The starting design is a nanobody directed at mycoredoxin 1 from Corynebacterium. All structures and effects described here are computed by a structure prediction model, so real binding may differ.

Target sequence: MSDPVTIYMTDWCPFCKKLISNLDRTETPYTLINVDEDTEAATWVESVNEGNRVVPTVRYSDGTHATNPPAGDVRGKHAELSA

Starting nanobody: QVQLVESGGGLVQAGGSLRLSCAASGRTHSLLTIGWFRQAPGKEREIVGAINLFVDNTYYADSVRGRVTISRDYAQNTVYLQMNSLKPEDTAVYYCAATEGYHGPDYSDERRYRYWGQGTQVTVSS

Structure prediction before any mutation:
């Protein structure tokens, strides 16, 4: 099945590193998409952030998203989607 | 569009050390998890350890814990596997592999690794 958590990020993003480090520590799986390297990904991120390329933006397998969420929210949502 | 090349294999006596290199070339910006695997003759391929390139966390299989260290050289797009206290049972072909953006707690799941090197032989004599 598709992975529950996709994180749209850039290489130079302290909030992205903090989120991802916390998710890694709590054994939450994810897939990263670098919006600087993927035009369609960047367009989607802008479409859900009033035209701004805000990172990190997380997309869930149920079609919902969260902009700059805390790691606890992502972990909780992953657990919910994996139940 | 990504190529991985292992090097550094060879013959070493039991108790010795060896450092393997995994050089990545091509469109490497999308790589996230680099895993080191090995396959001894007649055995299934198994995980040795892995590194998450975004946050630099490392992970090791129980069979090698305490004897190996994974590190990287950012400038040369190279990941290393330092192996110490080598035993004859470490004899195998060693492969590096990379995921395209994915990381999860089961870093041993070969199906997640999109790119694979051709392997480098390590032989540990008694």

Residues are numbered sequentially along each chain, not by an antibody scheme. In CDR1, the binder's H29 rests against target E37, and its L32 against target Y30 and L32. In CDR2, F54 lies on target M9, C16, K17, I20 and L32 and makes a backbone hydrogen bond to K17, while V55 touches I20 and S21 on the target helix. Binder N52 hydrogen-bonds to target Y30, and N57 and Y59 to target D24.

In CDR3, G101 and H103 pair backbone to backbone with target L32 and Y30, respectively. H103 also lies against Y30 and hydrogen-bonds to D24. Binder Y102 touches target D3 and P29, P105 touches E27 and P29, and R112 forms a salt bridge with D3. This design is the current lead at the outset, and every mutation is made in the binder.

## Candidate 1: L32Y

Problem: What does L32Y in the binder's CDR1 do?

Solution: It is predicted to impair binding severely. Leucine sits against target Y30 and L32. Tyrosine keeps the L32 contact, reaches M9 and hydrogen-bonds to D11 and N34, but leaves Y30, and binder Y59 loses its bond to target D24. The new bonds apparently cannot make up for the fit of a compact nonpolar side chain.

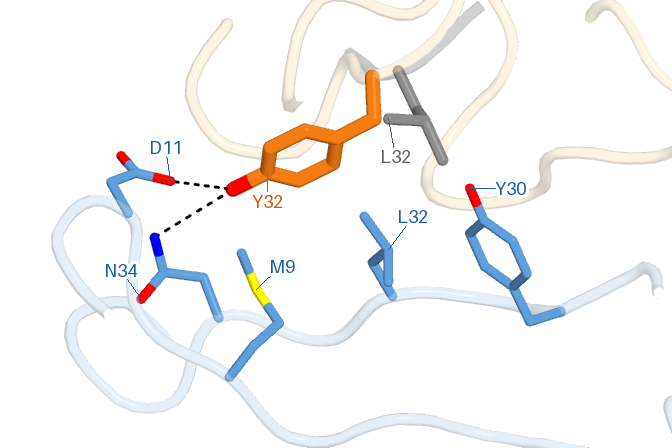
L32Y, with the old side chain in gray, the new one in orange, and target M9, D11, Y30, L32 and N34 in blue. Only one of the repeated predictions is pictured each time, with dashes for its possible hydrogen bonds; the text counts only contacts that most of the models share.

## Candidate 2: H103I

Problem: How does H103I in CDR3 compare with the current lead?

Solution: Predicted binding is greatly reduced, and the model cannot place the nanobody reliably. Histidine both lies against target Y30 and hydrogen-bonds to D24. Isoleucine has neither a flat ring nor a polar group, which may explain the loss.

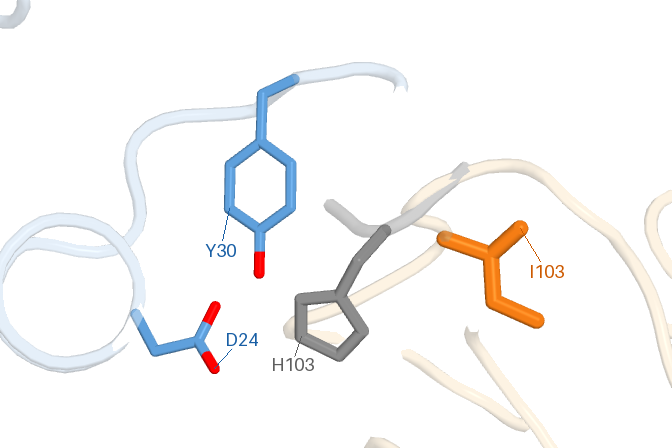
H103I beside target D24 and Y30.

## Candidate 3: H103W

Problem: What happens with a larger ring, in H103W?

Solution: This is predicted to weaken binding sharply, leaving the binding mode uncertain. Tryptophan has a ring and a hydrogen-bond donor, but its size and geometry probably prevent it from meeting target D24 and Y30 as histidine does.

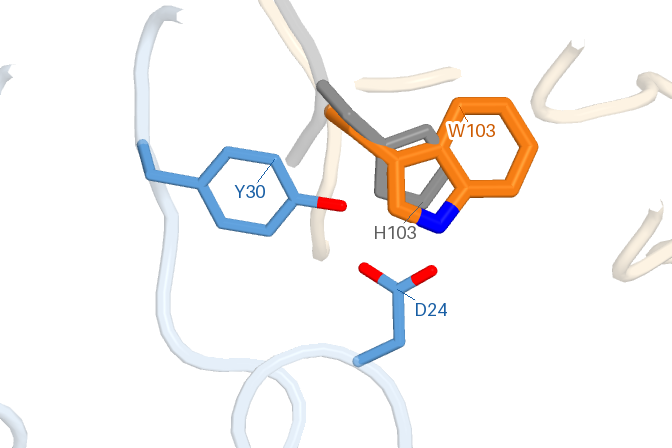
H103W with target D24 and Y30.

## Candidate 4: N52Y

Problem: How does N52Y in CDR2 fare?

Solution: Predicted binding falls steeply, and no dependable pose emerges. The small asparagine hydrogen-bonds to target Y30, and a much longer tyrosine may crowd that spot.

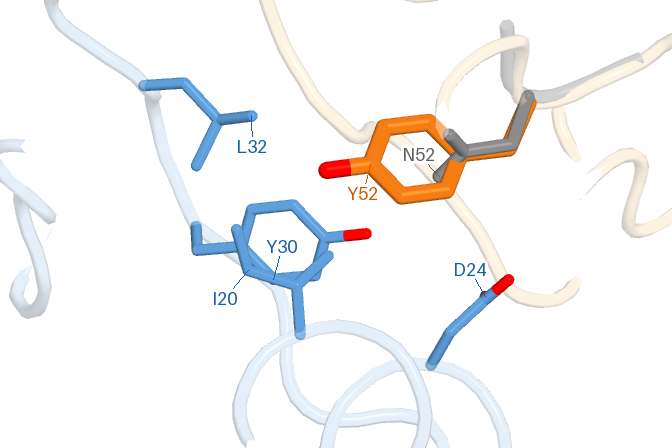
N52Y laid onto the earlier design's pose, with target I20, D24, Y30 and L32.

## Candidate 5: N52D

Problem: What if N52D keeps the size but adds a charge?

Solution: It is predicted to impair binding heavily, again without a settled pose, so bulk cannot be the only issue here. Aspartate lacks asparagine's donor group, which may matter for the bond to target Y30, and it would bring negative charge near target D24.

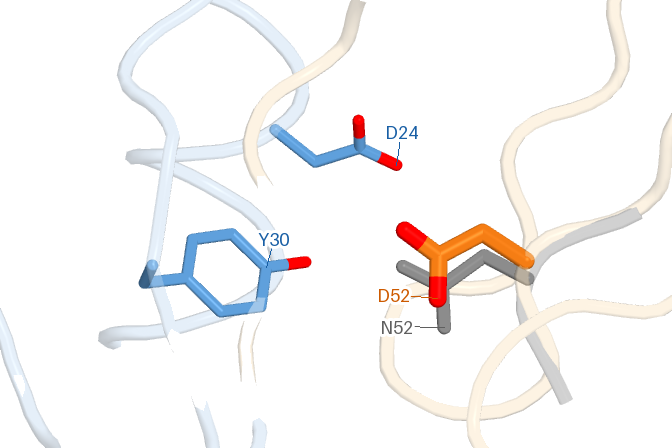
N52D overlaid on the earlier design's pose, with target D24 and Y30.

## Candidate 6: Y59F

Problem: What follows when Y59F removes a hydroxyl from CDR2?

Solution: Predicted binding is much reduced. Tyrosine hydrogen-bonds to target D24, whereas phenylalanine only grazes it. A wholly nonpolar ring may be a poor neighbor for that carboxylate, though one comparison cannot show that the bond itself is required.

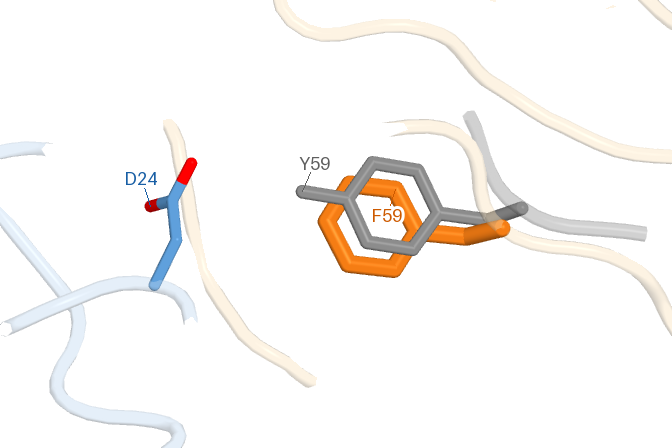
Y59F next to target D24.

## Candidate 7: Y102F

Problem: What does the same substitution do in CDR3, as Y102F?

Solution: It is predicted to weaken binding greatly, and the nanobody's placement becomes unreliable. Tyrosine rests on target D3 and P29, which phenylalanine might also be expected to do. The hydroxyl seems to matter, but the contacts do not show why.

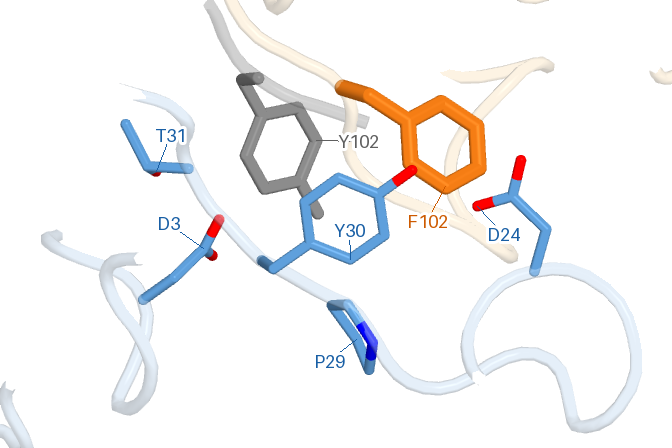
Y102F among target D3, D24, P29, Y30 and T31.

## Candidate 8: R112K

Problem: How does R112K, which keeps a positive charge in CDR3, turn out?

Solution: Predicted binding drops sharply, with no trustworthy pose. Arginine forms a salt bridge with target D3. Charge alone appears insufficient, perhaps because lysine lacks the reach and the broad, multi-donor tip of arginine.

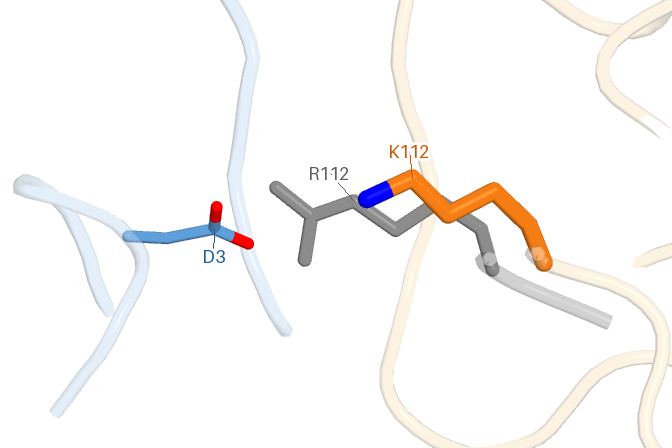
R112K with target D3.

## Candidate 9: H103V

Problem: What is the effect of a small side chain, in H103V?

Solution: It is predicted to impair binding severely, and the model finds no clear arrangement. Valine cannot replace histidine's side-chain bond to target D24 and offers Y30 less surface. Together with isoleucine and tryptophan, it suggests that both shape and polarity count here.

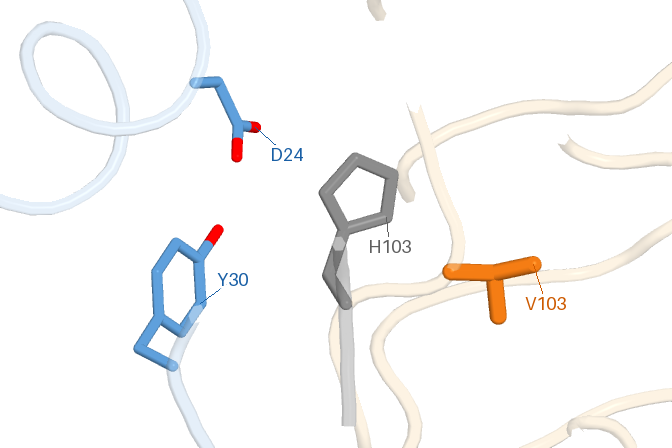
H103V near target D24 and Y30.

## Candidate 10: Y102I

Problem: How does the aliphatic replacement Y102I perform?

Solution: Predicted binding is far weaker, and the pose is in doubt. Isoleucine is shorter than tyrosine and may not span target D3 and P29. Like phenylalanine, it also lacks the hydroxyl.

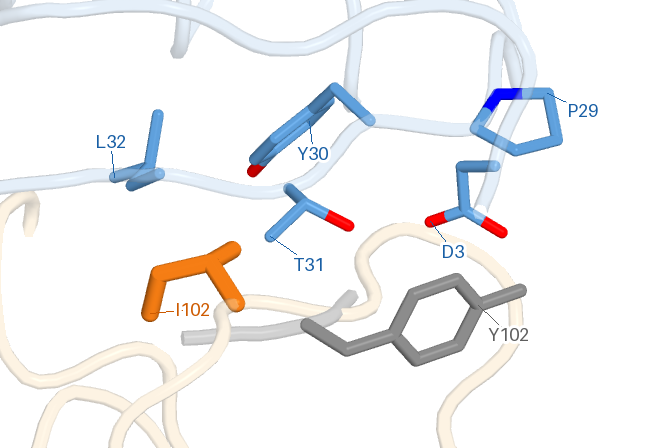
Y102I with target D3, P29, Y30, T31 and L32.

## Candidate 11: L32E

Problem: What happens when L32E puts an acid in the binder's CDR1?

Solution: The mutation is predicted to weaken binding drastically, and no convincing complex forms in the model. Leucine meets the largely nonpolar side chains of target Y30 and L32, where burying a carboxylate would probably be costly.

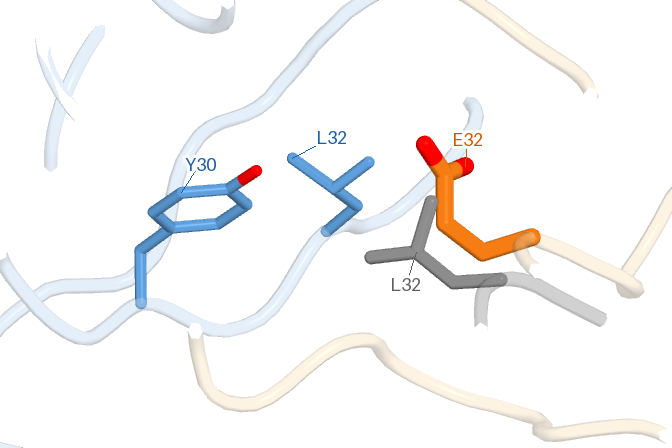
The binder's L32E beside target Y30 and L32.

## Candidate 12: P105A

Problem: What comes of P105A in CDR3?

Solution: Predicted binding is greatly reduced. Proline touches target E27 and P29, but alanine keeps only E27. Elsewhere, binder L32 leaves target Y30, and binder Y59 loses its bond to D24. Proline may supply both a close fit and a rigidity that positions the loop.

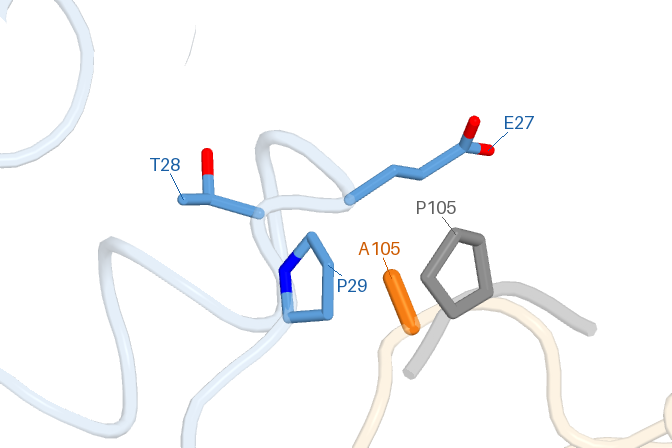
P105A with target E27, T28 and P29.

## Candidate 13: Y59W

Problem: How does Y59W in CDR2 compare with the current lead?

Solution: It is predicted to improve binding, and this candidate becomes the current lead. Tyrosine's hydrogen bond to target D24 disappears and tryptophan makes no lasting target contact, while binder V55 gains a contact with target K17. That hydrogen bond is therefore dispensable in the model. The larger ring may help to seat CDR2, but the contacts do not really explain why tryptophan helps where phenylalanine hurts.

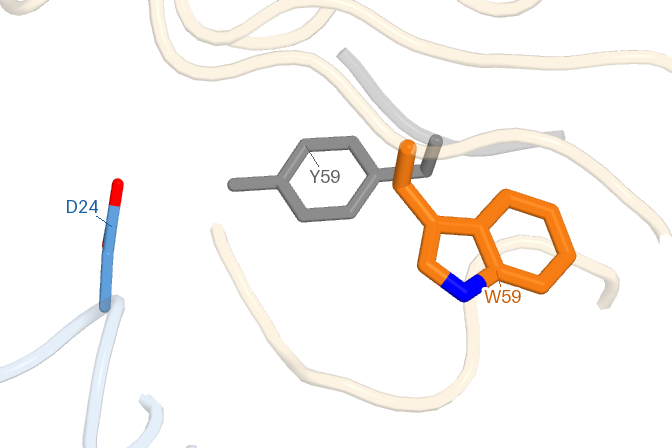
Y59W with target D24.

## Candidate 14: G104L

Problem: With Y59W carried forward, what does G104L in CDR3 do?

Solution: It is predicted to impair binding heavily. Glycine only brushes target P29, and leucine finds no consistent partner, so the contacts say little. Lying between binder H103 and P105, glycine may allow a backbone shape that leucine resists.

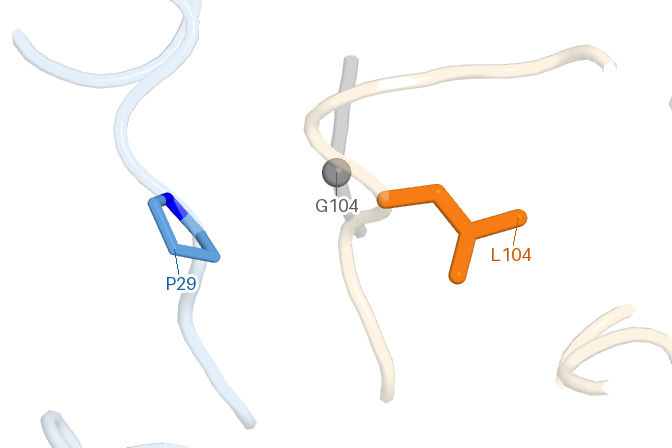
G104L near target P29.

## Candidate 15: V55L

Problem: What is the result of lengthening a CDR2 side chain with V55L?

Solution: The mutation is predicted to strengthen binding, and it joins Y59W in the current lead. Valine now touches target K17 and I20, whereas leucine lies along I20, S21 and D24. Binder N52 loses a hydrogen bond it makes to target D24 in the preceding lead, and F54 loses its C16 contact and its backbone bond to K17. Leucine's longer reach across the helix plausibly outweighs these losses.

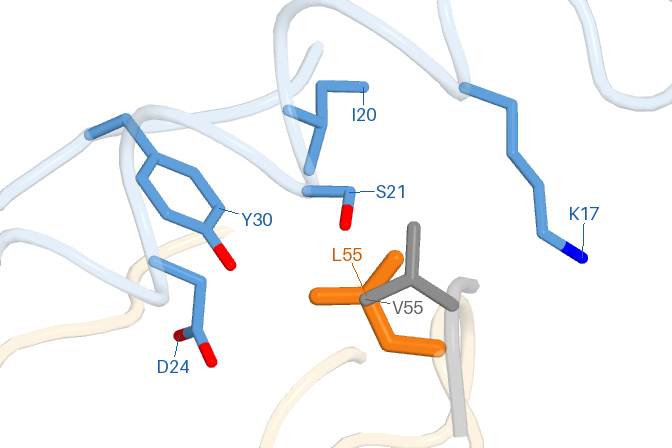
V55L with target K17, I20, S21, D24 and Y30.

## Candidate 16: Y102R

Problem: How does Y102R fare in the design carrying Y59W and V55L?

Solution: Predicted binding is much reduced, and the nanobody shifts. In place of tyrosine's contacts with target D3 and P29, arginine forms a salt bridge with D11, lies against target L32 and pairs with its backbone. Binder H103 loses D24 and instead touches and hydrogen-bonds to T31, while G104 pairs with the backbone of target Y30. Binder G101 loses its backbone partner, and H29 leaves target E37. CDR3 appears to slip out of register, at a cost the new salt bridge does not repay.

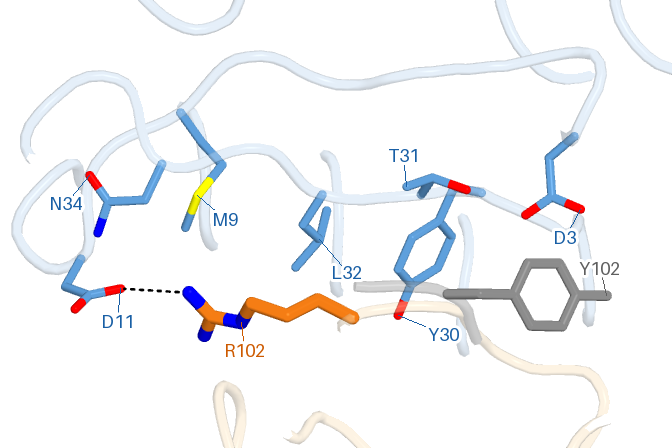
Y102R with target D3, M9, D11, Y30, T31, L32 and N34.

## Candidate 17: P105W

Problem: What does a large ring in CDR3, from P105W, do to the current lead?

Solution: It is predicted to weaken binding greatly. Tryptophan touches target E27 and P29 just as proline does, so the contacts do not account for the drop. Since alanine also does badly, proline's constraint on the backbone is a plausible reason.

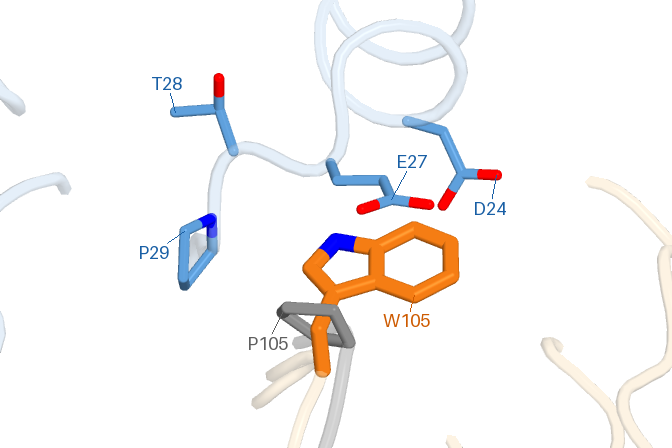
P105W with target D24, E27, T28 and P29.

## What this target wants from a binder

The best design carries Y59W and V55L. Its predicted binding is far better than that of the start, and its interface is modelled with confidence.

Final nanobody: QVQLVESGGGLVQAGGSLRLSCAASGRTHSLLTIGWFRQAPGKEREIVGAINLFLDNTWYADSVRGRVTISRDYAQNTVYLQMNSLKPEDTAVYYCAATEGYHGPDYSDERRYRYWGQGTQVTVSS

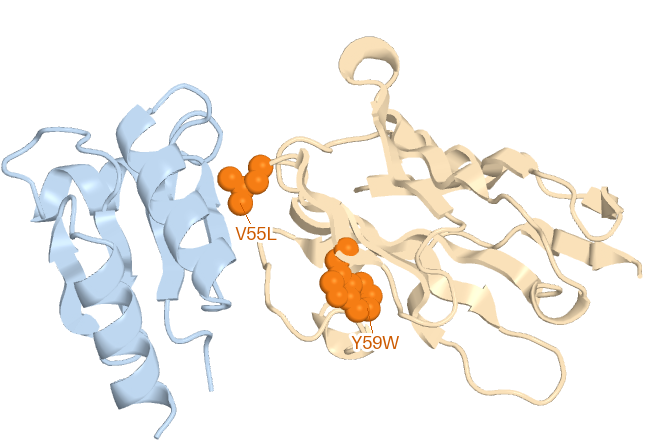
The final complex, with the target in pale blue, the binder in pale orange and the changed side chains, L55 and W59, as orange spheres.

The predictions favor a CDR3 whose G101 and H103 pair with the backbone of target L32 and Y30. They prefer histidine at binder position 103 for target D24 and Y30, tyrosine at 102 for D3 and P29, and arginine at 112 for D3. Glycine at 104 and proline at 105 are also preferred, probably for loop shape.

In the other loops, they favor a compact leucine at binder position 32 against target Y30 and L32, a small neutral asparagine at 52, leucine at 55 along the target helix, and tryptophan at 59 despite its lack of steady contact. Binder H29, F54 and N57 also contribute contacts, but their alternatives are untested.

The predictions disfavor acids or bulky tyrosines at binder positions 32 and 52, phenylalanine at 59, and every CDR3 replacement tried, even the conservative ones. Extra hydrogen bonds or salt bridges bring no predicted gain here when they displace the existing fit.